What a sea urchin matrix domain asks of a small binder

A phenylalanine side chain sits in a loop at the edge of this site, offering a greasy, aromatic surface to any partner that can cover it. Close by runs an exposed strand whose backbone can pair with a strand from a binder, and one arginine near the strand's start brings a strong positive charge. The target is the Calx-beta domain of Extracellular matrix protein 3 from Lytechinus variegatus, and the binder is a minibinder of 80 residues.

Target sequence: TVVTVHDVGDAPIIKFPETKFSIDEPTDLDSVVTVSIPVIRMGDNTQTSIVRVFTKDGSARSGIDYNPLSQVLEFGFNVTERVVEIEILPDEDRNEMREAFTLHIT

Starting binder sequence: RPRARLLRREEAPNGAVHEFYELPDNIYANIVYRGGRIYTFVAFENKDGEGKIKIFYMPYDPEYTLDYLLDDAYDEVLRQ

Backbone model:
């Protein structure tokens, strides 16, 4: 019978999960829309892992269409999930604007 | 013939209804209804092999239908 704990040798992988994003709808039309994006750690969770998450513009412009984000995430002992929140700004003057940006892990 | 698969439907405490759809190519959509109308639409493309996720947002328009949004979001996310 093998008794060993197999976390050793499994370098942690920090990634976006395949599913599960949520939107906190605004209370009125003038409020921001908050998008909650989970970041998960797989593999060895017995040590501290630190990553940076940050946004990059696409057709959406930071400070105008969304609030940019640059945040350090710490995964401490036994922590397997952190959540980042991104604010999309109200912009009803740009009817049917379809805007994209990216969130990165480094 | 919709490509989208409904993953879940949730009612928030404030009465808003959230639907979550899976689309091809690791694209997912979260749609929020309020008062029976689509209020917010955000789509995501998970590019996990590149350590990033693309976030696509459409502002409110009372004339949007679900089928239009899902088809248009899929095409637009892939294009951008």
């Amino acid at each position: 019978t093998v008794v060993t704990v197999h976390d050793v040798g499994d370098a942690p992988i920090i990634k976006f999960p395949e599913t599960k994003f949520s939107i906190d709808e605004p209370t009125d039309l003038d409020s921001v829309v908050t998008v909650s994006i989970p970041v998960i750690r797989m593999g060895d969770n017995t040590q501290t892992s630190i990553v940076r998450v940050f946004t990059k513009d696409g057709s959406a412009r930071s400070g105008i269409d969304y609030n940019p984000l640059s945040q350090v995430l710490e995964f401490g002992f036994n922590v397997t999930e952190r959540v980042v929140e991104i604010e999309i700004l109200p912009d009803e003057d740009r009817n049917e604007m379809r805007e994209a940006f990216t969130l990165h892990i480094t | 013939r919709p490509r989208a698969r409904l993953l879940r439907r949730e009612e928030a405490p404030n009465g808003a209804v959230h639907e979550f759809y899976e689309l091809p190519d690791n694209i997912y959509a979260n749609i929020v209804y309020r008062g029976g109308r689509i209020y917010t639409f955000v789509a995501f493309e998970n590019k996990d092999g590149e350590g990033k996720i693309k976030i696509f947002y459409m502002p409110y328009d009372p004339e949007y239908t679900l089928d239009y949004l899902l088809d248009d979001a899929y095409d637009e996310v892939l294009r951008q």

The phenylalanine is the target's F21, the pairing strand covers roughly E99 to I105, and the arginine is R98. In the starting design, the binder's strand 5 pairs with that target strand, while strands 1 to 4 reach towards the loop around F21. All the structures and outcomes here are computed, not measured, so nobody knows yet whether any of these designs really binds. Each round changes the current lead, and the changes are kept only if the predicted binding improves.

For the variant with R34L, F56I and Y57F, in which direction does binding change? The current lead is the starting design. Its R34, on strand 3, forms a salt bridge with the target's E25. F56 and Y57 are neighbours on strand 5: F56 lies against R98 and A100, and Y57 against I88.
Prediction: no directional change, so the lead stays as it is. L34 loses touch with the target and I56 keeps only R98, but F57 settles among A60, D65, I88, E99 and F101. The aromatic contacts gained at 57 may offset the lost charge pair at 34.

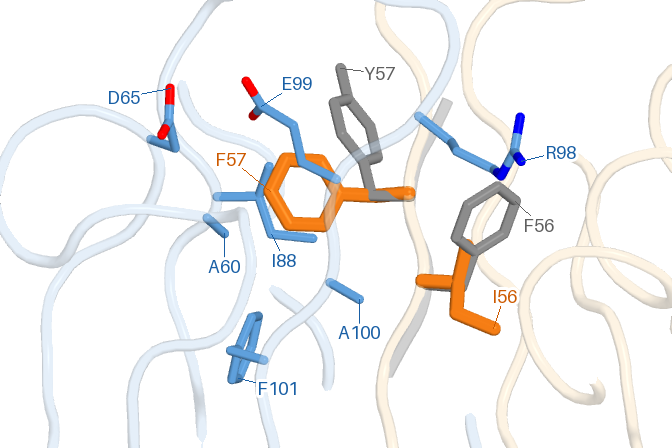
The Y57F and F56I changes with target residues A60, D65, I88, R98, E99, A100 and F101; old side chains are gray, new ones orange and the target's residues blue. Each close-up shows one of several predicted models, with close polar atoms joined by dashes; the description keeps to bonds found in a majority of the models.

Do R8L, I53L and Y57R together tend to improve or spoil binding? R8, on strand 1, only grazes K20 and F21. I53, mid-strand 5, sits against F16 and L103, and Y57 again covers I88.
Prediction: they tend to spoil it, and the lead is unchanged. This happens even though R57 gains salt bridges with D91 and E99, and L53 reaches F21 and I37 as well as its old partners. The new contacts look good on paper and don't explain the loss, which can't be pinned on any one of the three changes.

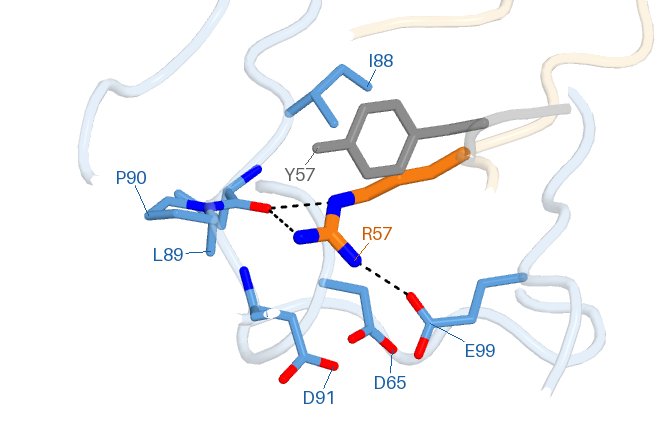
The Y57R change with target residues D65, I88, L89, P90, D91 and E99.

Suppose the current lead acquires A43T, G51K and K54L: which way would binding move? A43, on strand 4, has no steady contact. G51, at the start of strand 5, pairs through its backbone with I105, and K54 lies along A100 and T102.
Prediction: upward, most likely, and by a large margin. All three changes carry forward. The binder shifts its position on the target, T43 comes near F16, P17, E18 and F21, K51 lies along K15, and L54 covers T102. Leucine may suit its spot better than a charged lysine, but with three changes and a shifted pose, the credit can't be divided.

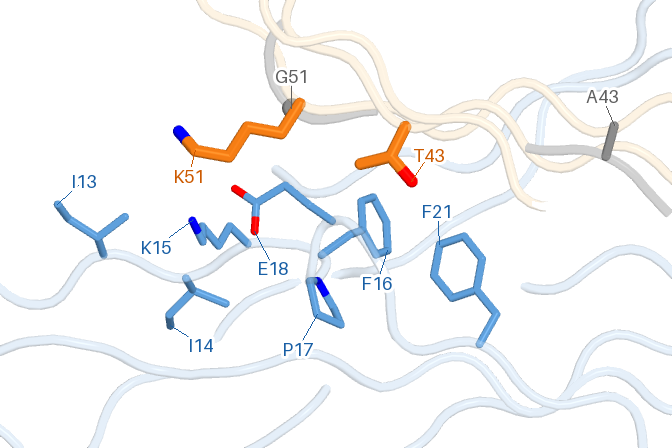
The G51K and A43T changes with target residues I13, I14, K15, F16, P17, E18 and F21.

After R34Q, F41M and F56Q, does the binder hold the target more or less avidly? In the current lead R34 still pairs with E25, F41 on strand 4 nestles against F21, I23 and V35, and F56 touches R98 and A100.
Prediction: neither, apparently; binding looks unchanged and the changes are dropped. Q34 stays beside E25 without the salt bridge, M41 keeps F21 and I23 but leaves V35, and Q56 keeps only A100. Methionine is still greasy, which probably helps it stand in for phenylalanine beside F21.

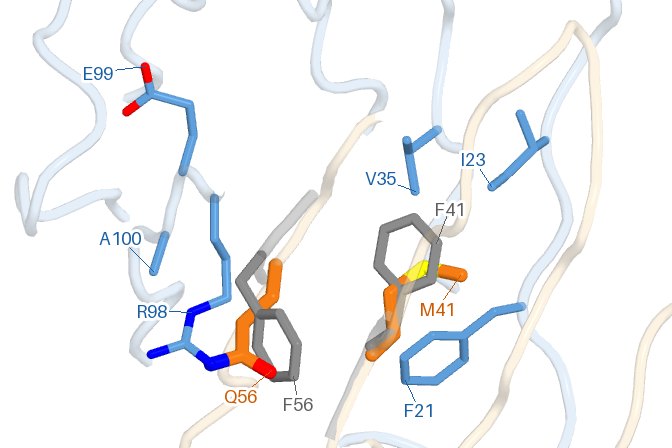
The F41M and F56Q changes with target residues F21, I23, V35, R98, E99 and A100.

What do I53L and F56I do to complex formation? In its shifted position I53 now meets F16, F21, I37 and L103, and its backbone pairs with L103. F56 still rests on R98 and A100.
Prediction: complex formation is favoured, by a plain margin, and both changes join the lead. L53 keeps every contact that I53 had, while I56 holds R98 and lets go of A100. Elsewhere, R8 settles on T19 and T43 gains a hydrogen bond to the backbone of P17. The contacts at 53 and 56 don't show which change matters more.

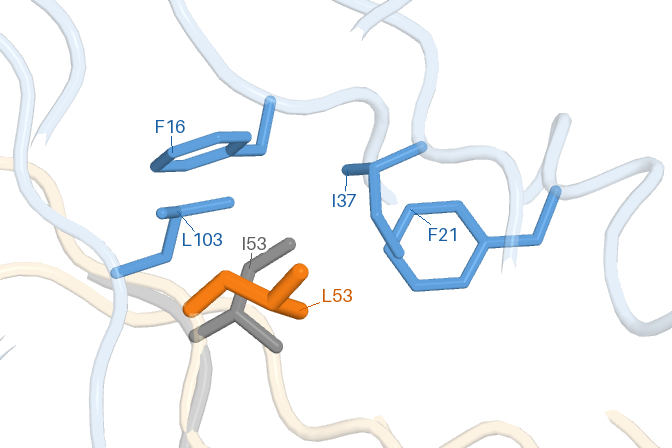
The I53L change with target residues F16, F21, I37 and L103.

What would you expect L7M and L53F to do to the strength of binding? L7, on strand 1, just brushes T19. L53 fills the greasy patch made by F16, F21, I37 and L103.
Prediction: probably nothing, and the lead stands. M7 makes fuller contact with T19. F53 stays on F16, F21 and I37 and keeps its backbone bond to L103, though its side chain leaves L103. Both versions of residue 53 are large and greasy, which may be why the patch accepts either.

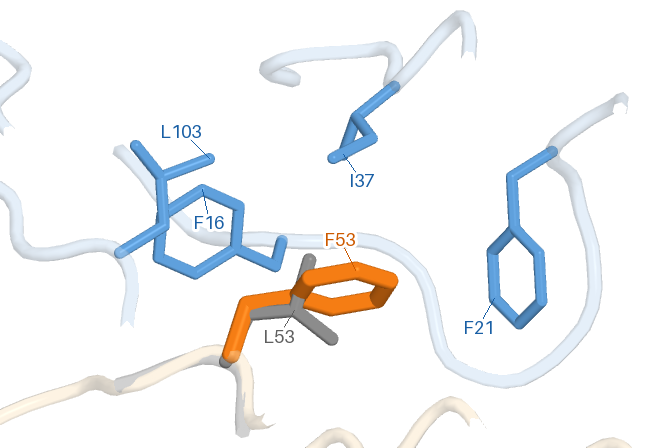
The L53F change with target residues F16, F21, I37 and L103.

For the I56Y, E76A variant, which way does binding go? I56 lies against R98, and E76, on the binder's helix, forms a salt bridge with the same arginine.
Prediction: binding deteriorates, and badly, so the lead is kept. Y56 touches both R98 and A100, but A76 reaches nothing and D72, also on the helix, no longer rests on R98. Losing a negative partner for R98 may contribute, although this pair of changes alone can't separate that from the effect of the tyrosine.

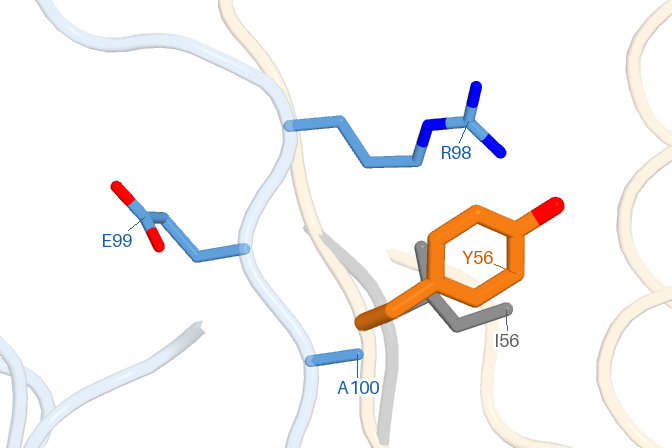
The I56Y change with target residues R98, E99 and A100.

Do R37M and L54Y tend to improve or spoil binding? R37, on strand 4, hovers loosely near V33, I88, L89 and D91. L54 sits on T102.
Prediction: they seem to do neither, and neither is kept. M37 finds no steady partner. Y54 turns to A100 and forms a hydrogen bond with R98, while R8 loses its hold on T19. The new polar contact probably makes up for what is lost around it.

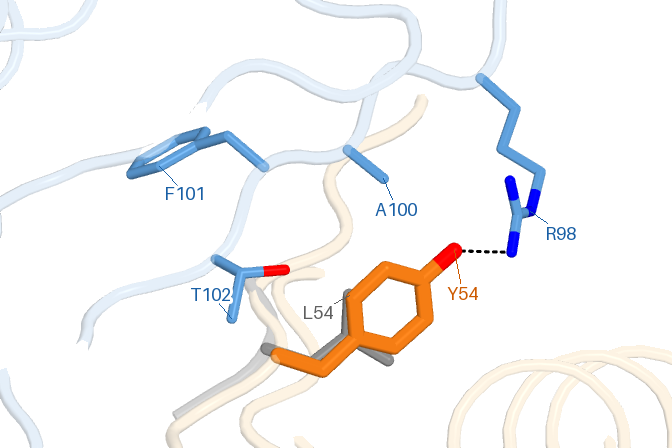
The L54Y change with target residues R98, A100, F101 and T102.

If the current lead takes on F20Q, E76S and Q80E, which direction would binding move? F20, on strand 2, lies against T19 and F21. E76 pairs with R98, and Q80, at the chain's end, is only loosely near T102.
Prediction: probably nowhere; it stays flat and the lead remains. Q20 gives up F21 but bonds to the backbone of E18, and S76 swaps the salt bridge to R98 for a hydrogen bond. E80 is as loosely placed as before. Polar contacts seem able to stand in for the greasy and charged ones here.

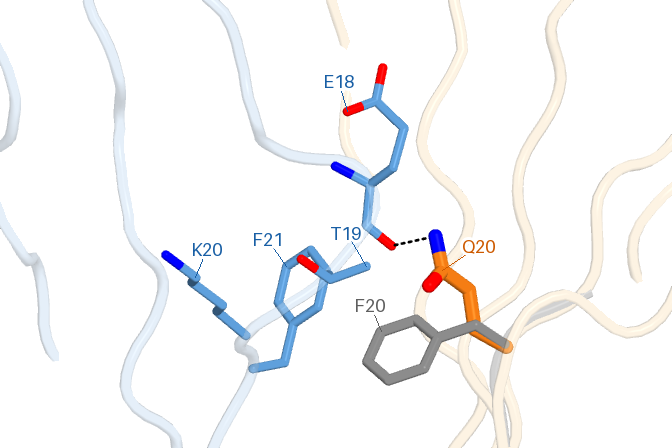
The F20Q change with target residues E18, T19, K20 and F21.

After F20Q and P59S, is the target held more or less avidly? F20 covers T19 and F21, and P59, at the end of strand 5, sits against E96.
Prediction: neither, it seems, so the lead is unchanged. Q20 again trades F21 for a hydrogen bond to the backbone of E18, and S59 stays beside E96. That new bond may again compensate for the lost greasy contact.

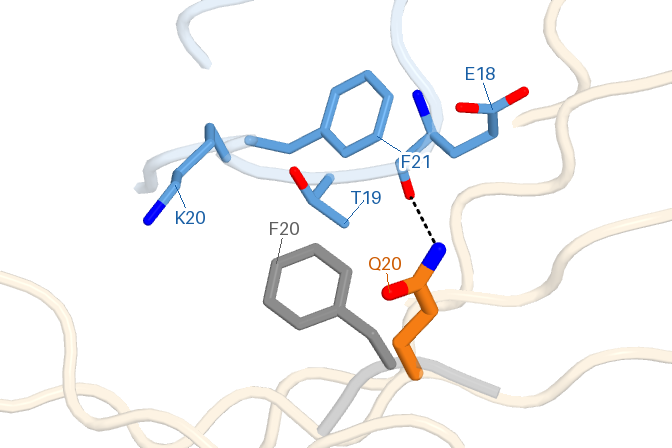
The F20Q change with target residues E18, T19, K20 and F21.

What do Y57F and E76A do to complex formation? Y57 now lies among I88, E99 and F101, with a hydrogen bond to the backbone of D65. E76 holds R98 through its charge.
Prediction: complex formation is left unaffected, and the lead stays put. F57 has no hydroxyl, so the bond to D65 goes, but it gains A60 and keeps its other neighbours. A76 hardly reaches R98. Since E76A costs nothing noticeable here, I56Y becomes the likelier culprit in the earlier round that paired the two, though that isn't proof.

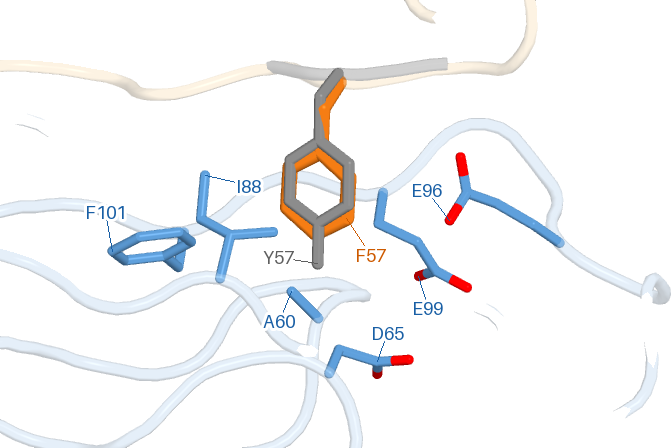
The Y57F change with target residues A60, D65, I88, E96, E99 and F101.

What would you expect R8L and R34I to do to binding strength? R8 touches T19 and bonds to its backbone, whereas R34 has had no steady partner since the binder shifted.
Prediction: probably nothing, and the changes aren't kept. L8 makes no lasting contact. I34 settles on I23 and E25, and E10 on strand 1 now forms a salt bridge with K20. Those gains may balance the loss of R8's bond.

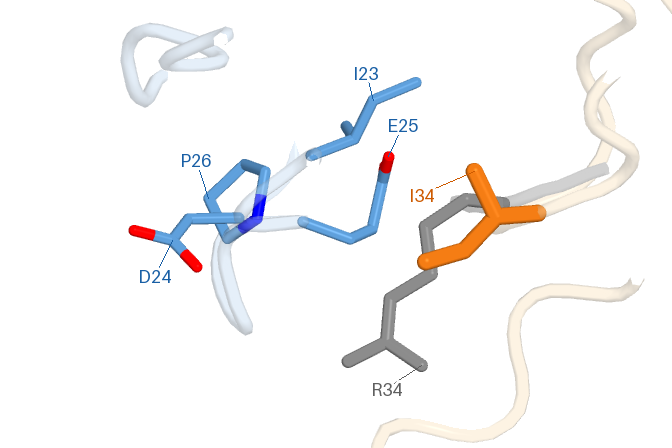
The R34I change with target residues I23, D24, E25 and P26.

For the R34M, Y39H variant, which way does binding shift? R34 is idle, and Y39, on strand 4, lies against I88.
Prediction: no directional change, so the lead holds. M34 reaches I23, D24 and E25, while H39 leaves I88 for I23. Methionine's greasy contact with I23 may make up for the lost one at I88.

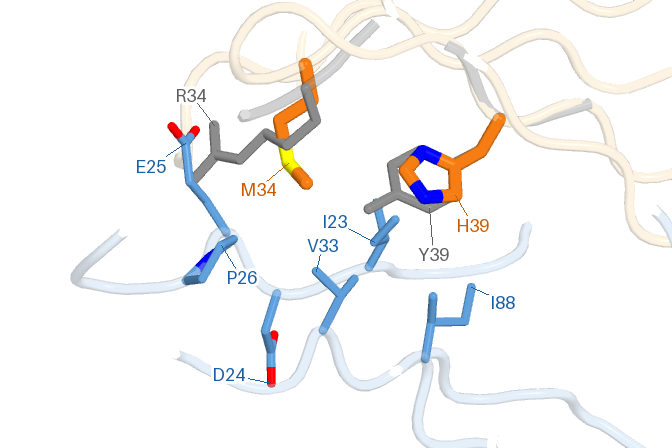
The R34M and Y39H changes with target residues I23, D24, E25, P26, V33 and I88.

Do R8A and Y57F tend to improve or spoil binding? R8 has its T19 contacts to lose, and Y57 its bond to the backbone of D65.
Prediction: they seem to do neither, and the lead is kept. A8 is too short to reach the target. F57 spreads over A60, D65, I88, E96, E99 and F101, and its broad aromatic contact probably covers for the missing hydroxyl.

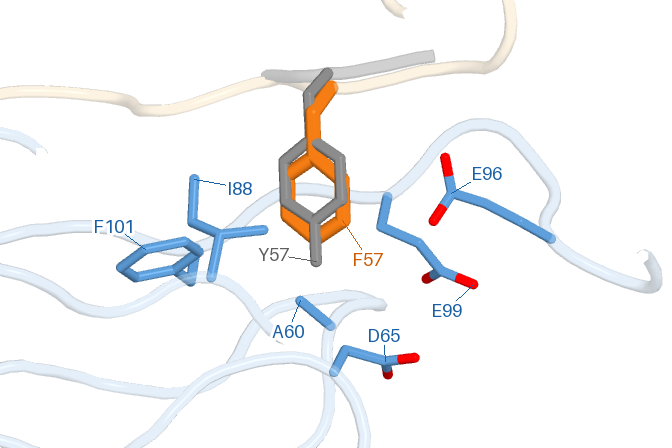
The Y57F change with target residues A60, D65, I88, E96, E99 and F101.

Suppose the current lead acquires R8Q, E10R and L53M: where does binding go? R8 holds T19, E10 skims F21, and L53 fills its patch of F16, F21, I37 and L103.
Prediction: probably nowhere, and the lead survives. Q8 is only loosely near T19, but R10 bonds to the backbone of F21. M53 keeps F16, I37 and the backbone bond to L103. Methionine, like leucine, is greasy, which likely helps it fit.

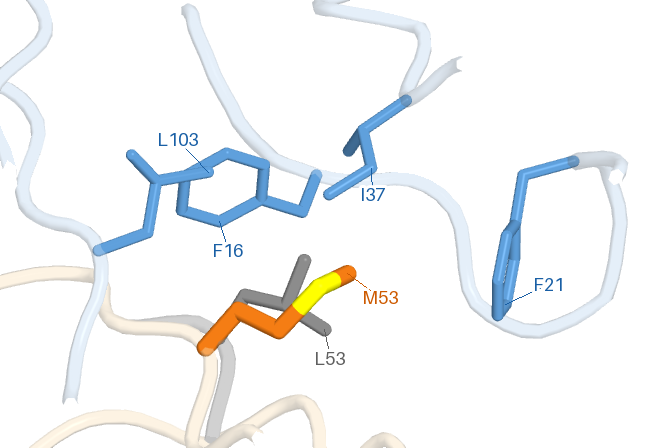
The L53M change with target residues F16, F21, I37 and L103.

After E10S, R37F and K52E, does the binder hold on more or less avidly? E10 and R37 have only fleeting contacts, and K52, on strand 5, lies against H104.
Prediction: neither, apparently; binding looks unchanged, as does the lead. S10 and F37 find no steady partner. E52 stays on H104 and adds a hydrogen bond to it, which may offset T43's lost contacts with F16 and P17.

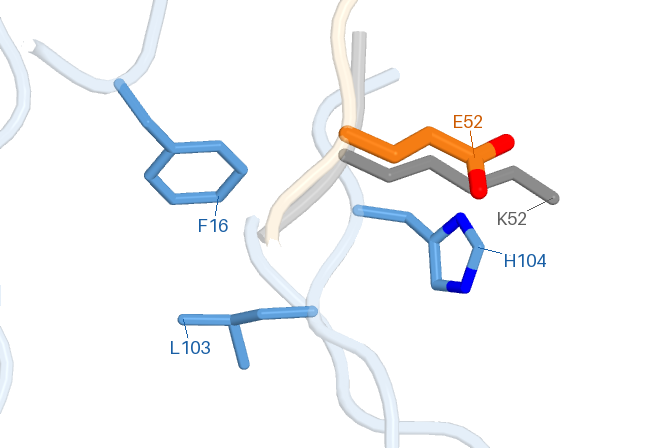
The K52E change with target residues F16, L103 and H104.

What do Y28D and N30R do to complex formation? Both residues are on strand 3, with Y28 against E18 and N30 against F21.
Prediction: complex formation is disfavoured, and the lead is retained. R30 does gain a hydrogen bond to the backbone of F21, but D28 puts one negative charge beside another at E18. That repulsion is a likely reason, though the two changes come together and R8 also loses T19.

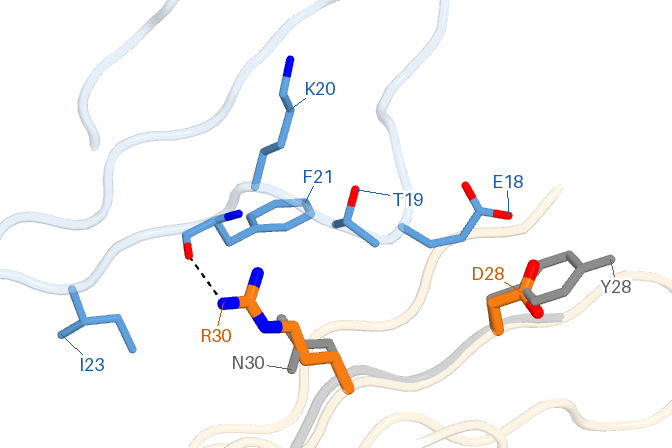
The N30R and Y28D changes with target residues E18, T19, K20, F21 and I23.

What would you expect R34L, T43S and K51P to do to binding strength? R34 is idle, T43 touches F16 and E18 and bonds to the backbone of P17, and K51 lies along I13 and K15.
Prediction: probably nothing, so the lead stays. L34 finds I23 and E25, S43 bonds to the backbone of F16 instead, and P51 rests on K15 and I105. Serine keeps threonine's hydroxyl, which may be why a similar bond survives.

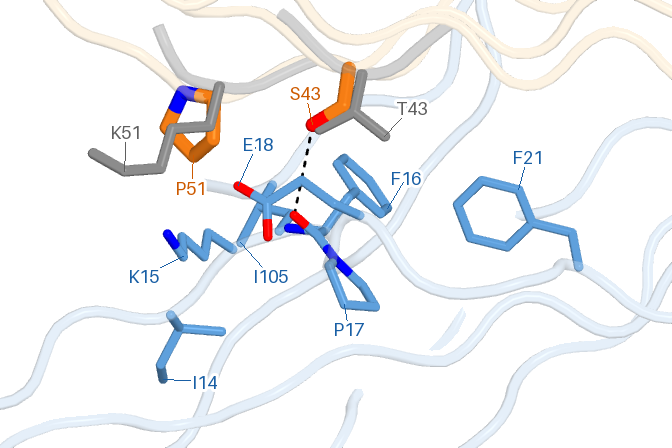
The K51P and T43S changes with target residues I14, K15, F16, P17, E18, F21 and I105.

The overall best is therefore the lead that has stood since I53L and F56I joined A43T, G51K and K54L. It is predicted to bind far better than the starting design, with a confidently modelled interface.

Final binder sequence: RPRARLLRREEAPNGAVHEFYELPDNIYANIVYRGGRIYTFVTFENKDGEKKLLIIYMPYDPEYTLDYLLDDAYDEVLRQ

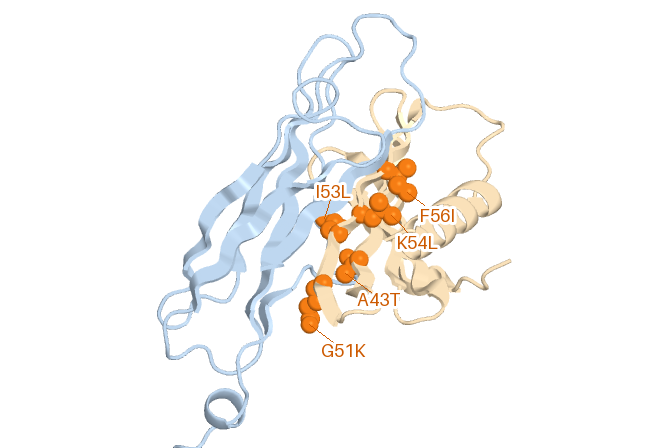
The whole final complex, with the target in pale blue, the binder in pale orange and the side chains that differ from the start as orange spheres.

What does this target want from a binder? The predictions favor a strand laid along E99 to L103, paired through the backbone at binder positions 53, 55 and 57. Position 53 needs a greasy side chain for the patch of F16, F21, I37 and L103. Leucine is in the best design, and phenylalanine and methionine hold level in mixed rounds. Position 57 suits an aromatic: phenylalanine matches tyrosine each time, while arginine appears only in a round that loses ground, despite its salt bridges.

At 56, beside R98, isoleucine is in the best design and tyrosine is best avoided, as it is the likelier cause of the largest predicted loss. At 54, leucine arrives with the largest gain, and tyrosine seems tolerable. D72 and E76 give R98 negative partners, but E76 appears replaceable, and D72 is never tested. Near E18, avoid adding negative charge at position 28, a caution that rests on one paired round. Around F21, position 41 is served by phenylalanine or methionine, and position 20 accepts glutamine as well as phenylalanine. Positions 8 and 34 look forgiving in the final pose, so they are sensible places to vary for other reasons.